Client: The site on my target, the flagellar protein FliJ from Alicyclobacillus, is a long, mostly helical surface where oily and aromatic side chains lie among charged ones. How does a binder cover the former while satisfying the latter?

The target is: MNGSVYRLARRYEAICWKWQSLALREYRAALRVRDEAAERLKDAQDQWAHAMSSAAALRDGADWALVEGFVRYLERLEAQWTDEWEASAAEAERKREELHARYLETETWKALRARLDEAKQSLAARAWQNELDEHAVMREARRSWKPDDLR

My 63-residue starting minibinder is: MIEQLLSRIRFLERLIEFLEELKRRSGGDSPRGKDLIEYLKERIDPLEELAERETRREIRRAR

Predicted complex (target, then binder):
Amino acid sequence: MNGSVYRLARRYEAICWKWQSLALREYRAALRVRDEAAERLKDAQDQWAHAMSSAAALRDGADWALVEGFVRYLERLEAQWTDEWEASAAEAERKREELHARYLETETWKALRARLDEAKQSLAARAWQNELDEHAVMREARRSWKPDDLR
Amino acid sequence: MIEQLLSRIRFLERLIEFLEELKRRSGGDSPRGKDLIEYLKERIDPLEELAERETRREIRRAR
């Protein structure tokens, strides 16, 4: 196995991991923006509902043209804030897809490096077994060189 | 996204509750009030359908 291929695989794995880490940070940032938009909308909806309930409890009668205008205004305002949340959610989804692509690329190089590690360990294991076999052959040869008989 | 769809549905339900309370306090028949309540109920239907679809999609992803 070629040592320069092994070093190249490790280098690319490290580079891909760094790009994956950046994509993860960008995804987390996009999630924070989305979640902040969602929280602002929920808080506004709760405030609007509370104000309406208080007003209804105090009113004696209704000018329905005025009520309709107010309700349609609140619906338009809620729709505007919902559109903003939807845009931030779409951006977060784009960042999630980018992160997934970077993750797959990193896993590809990690798998290649793991296969190269395995091959390197197999070569080392065969070399060690050959050394053990040579020691056993020498030990047997020395047994037949009894000092009293030859030497 | 499912939590946001449910929040929108809850908001519209609270608008309807407000209008029904005003109608009750105003002594009955208001065609404009009735029409507005029905309009808001019709706005809820597609949001509930979308929430159901998103729930099914998440269940499929979990497999």
């Amino acid at each position: 196995m070629n040592g320069s291929v092994y070093r190249l695989a490790r280098r690319y794995e490290a580079i891909c991991w760094k790009w994956q880490s950046l994509a993860l940070r960008e995804y987390r940032a996009a999630l924070r923006v989305r979640d902040e938009a969602a929280e602002r909308l929920k808080d506004a909806q709760d405030q609007w509902a509370h104000a309406m309930s208080s007003a209804a409890a105090l009113r004696d009668g209704a000018d329905w043209a005025l009520v309709e205008g107010f309700v349609r205004y609140l619906e338009r305002l809620e729709a505007q804030w919902t559109d903003e949340w939807e845009a931030s959610a779409a951006e977060a989804e784009r960042k999630r897809e980018e992160l997934h692509a970077r993750y797959l690329e990193t896993e590809t190089w990690k798998a290649l490096r793991a296969r190269l590690d395995e091959a390197k360990q197999s070569l080392a294991a065969r070399a060690w077994q050959n050394e053990l076999d040579e020691h056993a052959v020498m030990r047997e040869a020395r047994r037949s060189w009894k000092p009293d008989d030859l030497r | 996204m499912i939590e946001q769809l449910l929040s929108r549905i809850r908001f519209l339900e609270r608008l309807i509750e407000f209008l029904e309370e005003l109608k009750r306090r105003s002594g009955g028949d208001s065609p404009r009030g009735k029409d507005l309540i029905e309009y808001l109920k019709e706005r809820i239907d597609p949001l509930e359908e979308l929430a159901e679809r998103e729930t099914r999609r998440e269940i499929r992803r979990a497999r």

Consultant: It starts with its first helix running from the target's W85 past W48 to W64, and its second facing the target's E68, V71 and E75. Every structure and binding effect discussed here is a computed prediction, not a measurement.

Client: The first trial is S30F/L36H. The binder's loop residue S30 hydrogen-bonds to target W64, and L36, in the second helix, rests against target E68 and V71.

Consultant: The pair is predicted to weaken binding, so the start remains the running best. H36 hydrogen-bonds to target E75, but F30 finds no lasting contact. Losing the serine's bond and the leucine's nonpolar cover may both matter.

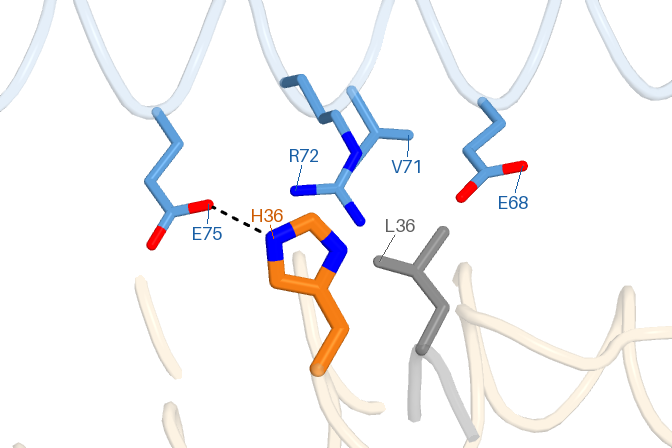
L36H, with the old side chain gray, the new one orange, and target E68, V71, R72 and E75 blue. In every panel, a dashed line is a polar contact in that particular model; the text follows the consensus of the predictions, so the two can differ.

Client: What about R8N/R14E/L19I, all in the first helix? R8 forms a salt bridge with target E78, R14 forms one with target D46, and L19 grazes target W64, V67 and V71.

Consultant: The modelled interface deteriorates sharply, and the binder cannot be placed reliably. Plausibly, removing both salt bridges and putting an acid near target D46 costs too much.

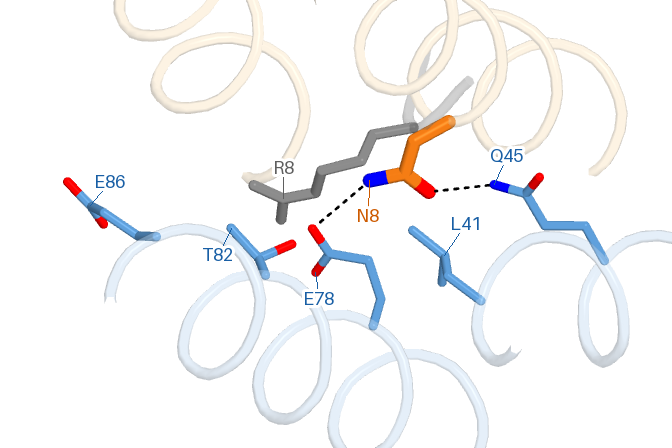
R8N, with target Q45, E78 and T82.

Client: And R8L/R14Y/F18M? That replaces the same arginines, plus F18, which lies against target M52 and A56.

Consultant: This is predicted to be very damaging, with no trustworthy complex. Neither leucine nor tyrosine can replace a salt bridge, though the lost phenylalanine ring could also contribute.

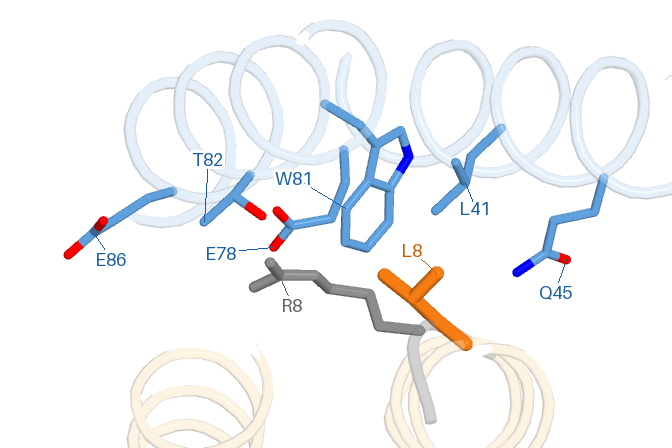
R8L, with target E78, W81 and T82.

Client: Next is E21D/L22I/Y39R. In the first helix, E21 has no regular partner and L22 touches target R59, W64 and V67. In the second, Y39 hydrogen-bonds to target E75.

Consultant: This design is predicted to bind more tightly and becomes the running best. I22 keeps the leucine's partners, D21 stays free, and R39 forms a salt bridge with target E75, despite the like charge of target R72 nearby. The bridge may help, as may new contacts from the binder's F11 and F18 to target L74 and F70.

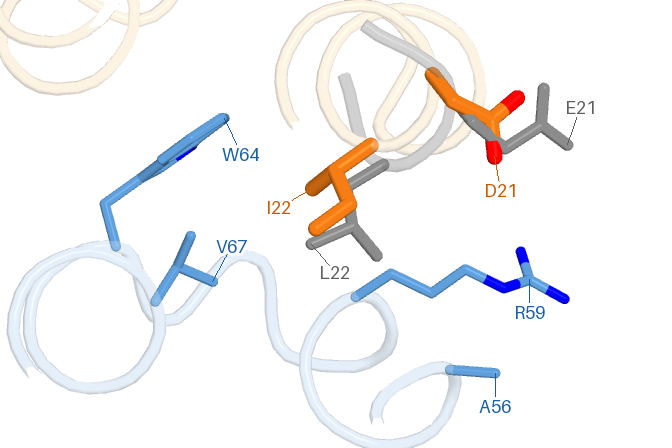
L22I and E21D, with target R59, W64 and V67.

Client: What does F18Q/R32Y/R43L do? F18 now meets target M52, A55 and F70. The second helix's R32 and R43 pair with target E68 and E75, respectively.

Consultant: It is predicted to weaken binding greatly, leaving the binder's position uncertain. An oily contact turns polar while both charge pairs vanish, and either change might be responsible.

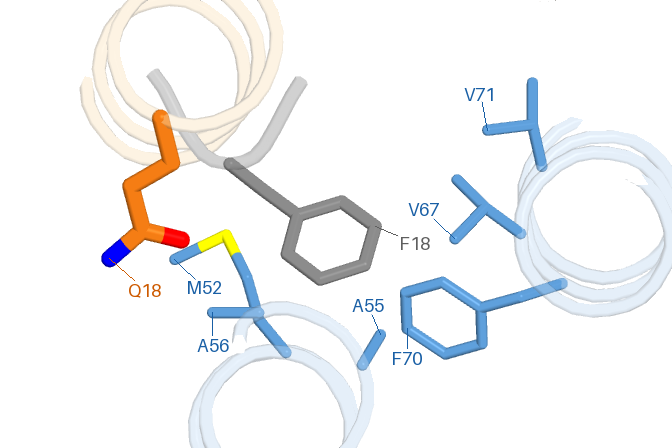
F18Q, with target M52, A55 and F70.

Client: Take L15I/R25V/S30I. L15, midway along the first helix, touches target M52, R25 sits near the similarly charged target R59, and S30 bonds to target W64.

Consultant: The modelled interface deteriorates. I15 additionally reaches target V71 and L74, V25 only brushes the target, and I30 touches target W64 without a hydrogen bond. That missing bond may outweigh the added nonpolar contact.

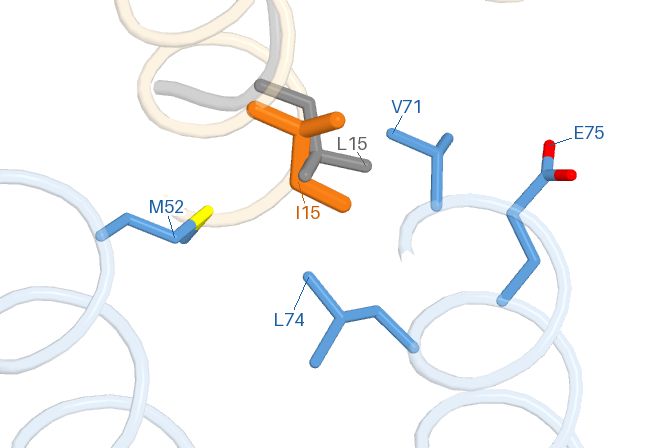
L15I, with target M52, V71 and L74.

Client: How about F11Y/R14T? The first helix's F11 sits among target Q45, W48, L74 and E78, and R14 pairs with target D46.

Consultant: Weaker binding is predicted. Y11 hydrogen-bonds to the backbone of target L74 but leaves target Q45, while T14 touches target M52. Perhaps the new bond does not repay the lost salt bridge.

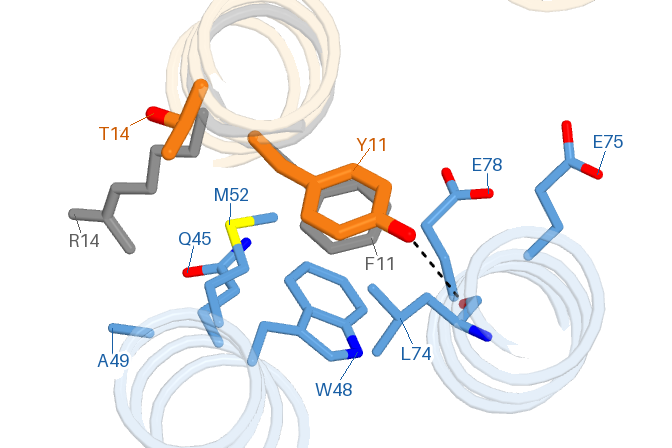
F11Y and R14T, with target Q45, W48, M52, L74 and E78.

Client: And Q4F/F11Y/L15I? Q4, near the binder's N-terminus, touches target W85. F11 still lies by target W48, and L15 by target M52.

Consultant: These are predicted to strengthen binding, and all are carried forward. F4 spreads across target A38, L41, T82 and W85. Y11 keeps the phenylalanine's partners and adds target L41 and the backbone bond to L74, while I15 meets target W48, V71 and L74. Broader nonpolar coverage is a likely reason. Y11 and I15 each appeared in a losing trial, so context seems to matter, but F4 is not tested alone.

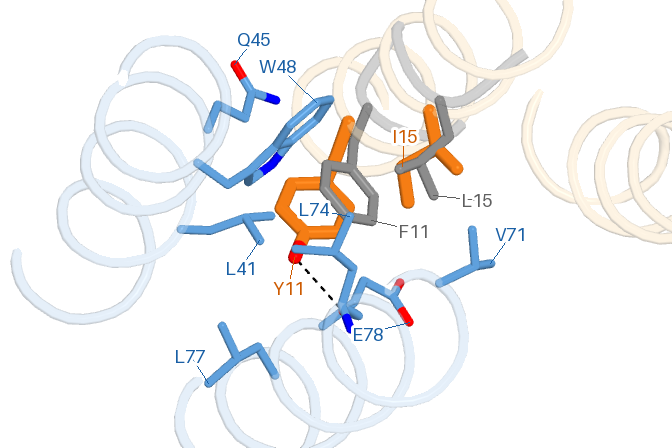
F11Y and L15I, with target L41, W48, V71 and L74.

Client: Now Y11D/S30R/R32E. Y11 holds that central spot, S30 bonds to target W64, and R32 pairs with target E68.

Consultant: The prediction is far weaker binding, without a dependable arrangement. The new acids would face target E78 and E68, suggesting repulsion on top of the lost ring.

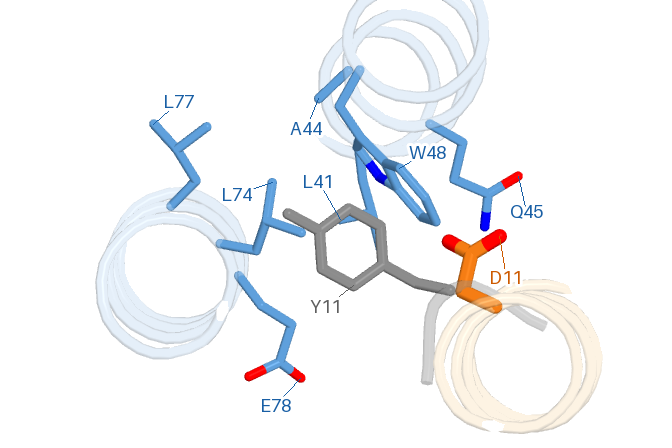
Y11D, laid onto the earlier design's pose, with target W48, L74 and E78.

Client: What of F4Y/S30G/L40K? F4 covers the patch around target L41 and W85, S30 bonds to target W64, and the second helix's L40 leans on target E75.

Consultant: The modelled interface deteriorates badly, although K40 gains a salt bridge to target E75. Y4 loses target A38 and T82, G30 has no stable contact, and the binder's Y11 loses its bond to target L74. The added hydroxyl may suit that patch poorly, or glycine may loosen the loop.

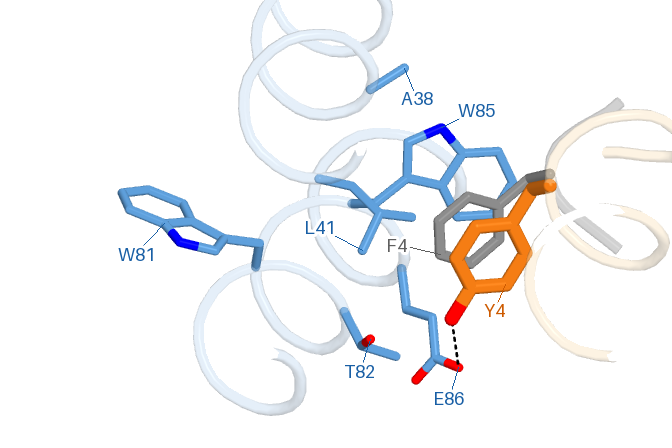
F4Y, with target A38, L41, T82 and W85.

Client: Consider R10A/I22E/R25H, along the first helix. R10 skims target Q45, I22 lies against target R59, W64 and V67, and R25 is near target R59.

Consultant: The set is predicted to be highly damaging, and no clear binding mode emerges. I suspect the charge placed against target W64 and V67, though it is not isolated.

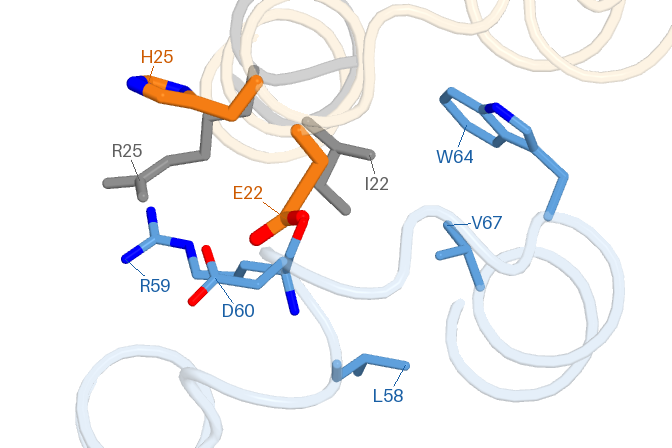
I22E and R25H, laid onto the earlier design's pose, with target R59, W64 and V67.

Client: And R8L/Y11Q/R25H? R8 pairs with target E78 and now bonds to target T82, Y11 sits by target W48 and L74, and R25 neighbours target R59.

Consultant: Binding is predicted to weaken severely, with the geometry unresolved. Leucine cannot make the arginine's polar bonds, and glutamine probably cannot fill the ring's space.

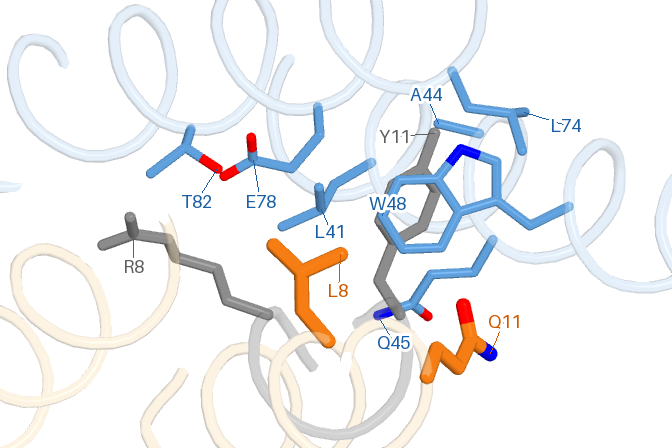
Y11Q and R8L, with target W48, L74, E78 and T82.

Client: Then R10D/L19F/S30A. R10 lightly touches target Q45, L19 rests on target V71, and S30 bonds to target W64.

Consultant: This variant is predicted to bind much more weakly and has no reliable placement. Phenylalanine may crowd the leucine's space, and alanine lacks the serine's hydroxyl, but no contacts are available to settle it.

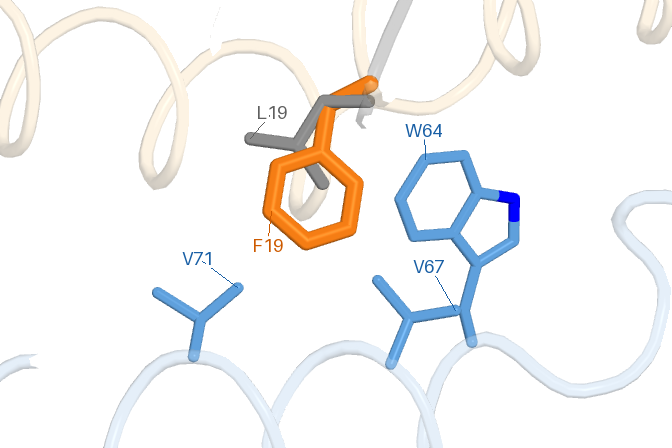
L19F, with target W64, V67 and V71.

Client: What happens with R10N/I15E/R25A? R10 and R25 lie at the margins, by target Q45 and R59, while I15 nestles among target W48, V71 and L74.

Consultant: A large loss of binding is predicted, and the complex is uncertain. Burying glutamate among those nonpolar side chains is the likeliest cost.

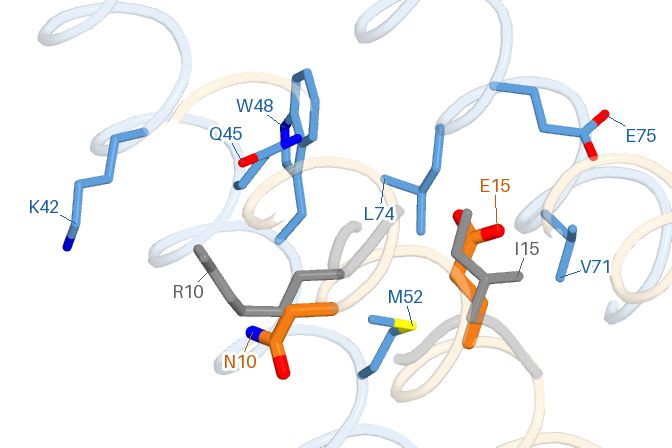
I15E and R10N, with target Q45, W48, V71 and L74.

Client: How does D21I/R32F/R43H fare? In the running best, D21 forms a salt bridge with target R59, R32 with target E68, and R43 with target E75 and E78.

Consultant: The modelled interface deteriorates drastically, leaving no credible fit. Every mutation removes charge pairing, which neutral or mostly uncharged replacements probably cannot make up.

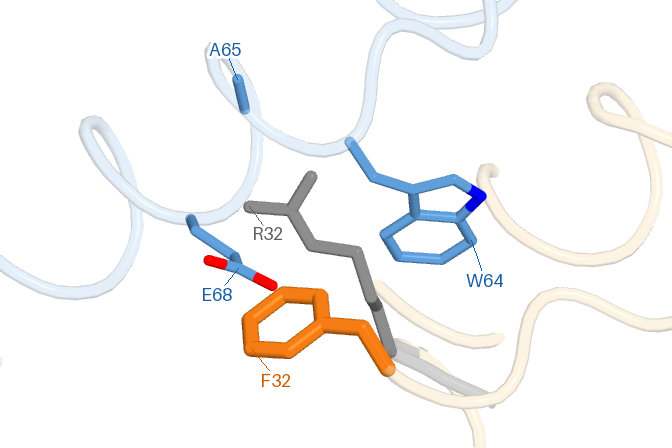
R32F, laid onto the earlier design's pose, with target W64, A65 and E68.

Client: Next, S7L/R14T. The first helix's S7 has a backbone hydrogen bond with target Q45, and R14 now lies against target W48.

Consultant: The pair is predicted to be advantageous and joins the running best. L7 contacts target A38, L41 and K42, apparently extending the nonpolar cover beside the binder's F4. T14 hydrogen-bonds to target Q45 and touches target W48. Unlike in its earlier trial, R14T sacrifices no salt bridge here, which may explain the difference.

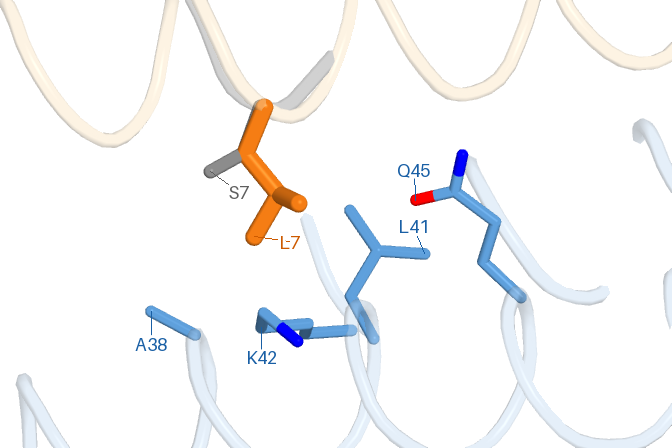
S7L, with target A38, L41, K42 and Q45.

Client: What about Y11V/I15F? Y11 hydrogen-bonds to target W48 and the backbone of L74, and I15 sits among target W48, V71 and L74.

Consultant: It is predicted to weaken binding dramatically, with no convincing bound structure. Moving the bulk one helical turn along probably leaves a gap at binder position 11 and crowding at 15.

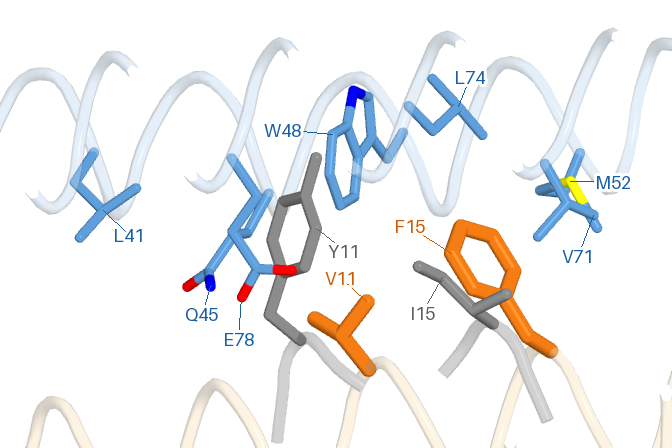
Y11V and I15F, with target W48, V71 and L74.

Client: And F4I/L7R/Y11F? F4 covers target A38, L41, T82 and W85, L7 meets target A38, L41 and K42, and Y11 bonds to target W48 and L74.

Consultant: This one is predicted to bind more weakly. R7 gains a salt bridge with target D46 and a bond to target Q45, but leaves target A38 and L41. I4 loses target T82, and F11 lacks the tyrosine's hydrogen bonds. The new polar contacts apparently do not compensate.

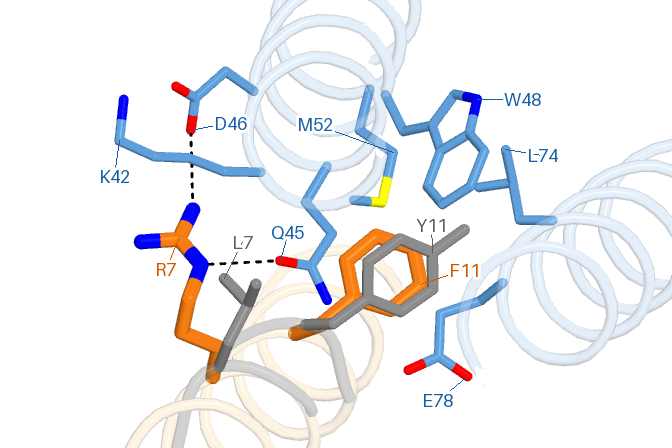
Y11F and L7R, with target Q45, D46, W48 and L74.

Client: Which design comes out best overall?

Consultant: The one carrying Q4F/S7L/F11Y/R14T/L15I/E21D/L22I/Y39R. It is predicted to bind far more tightly than the start, with a confidently modelled interface.

Its sequence is: MIEFLLLRIRYLETIIEFLEDIKRRSGGDSPRGKDLIERLKERIDPLEELAERETRREIRRAR

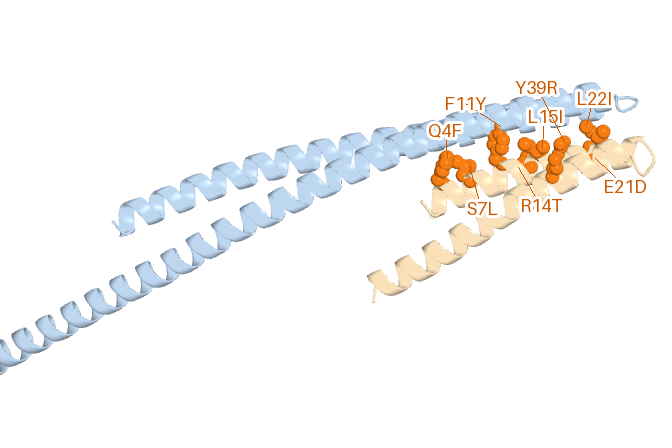
The whole final complex, with the target pale blue, the binder pale orange, and side chains that differ from the start as orange spheres.

Client: So what does this target want from a binder?

Consultant: The predictions favor a continuous, largely nonpolar stripe along the first helix. Binder F4 and L7 cover the region around target A38 and L41, and Y11 offers both a ring and a hydroxyl to target W48 and L74, with T14 bonding to target Q45 alongside. I15, F18, L19 and I22 continue the stripe over target V71, M52, F70, V67 and W64.

Around it, they favor polar partners: binder R8, R32 and R43 for target E78, E68 and E75, and S30 for target W64. Every trial replacing one of these fares worse. The predictions also argue against acids at binder positions 11, 15 and 22, a small side chain at 11, and bulkier rings at 15 or 19. Since mutations always come in groups, these preferences are inferred from combinations and remain less certain for any single residue.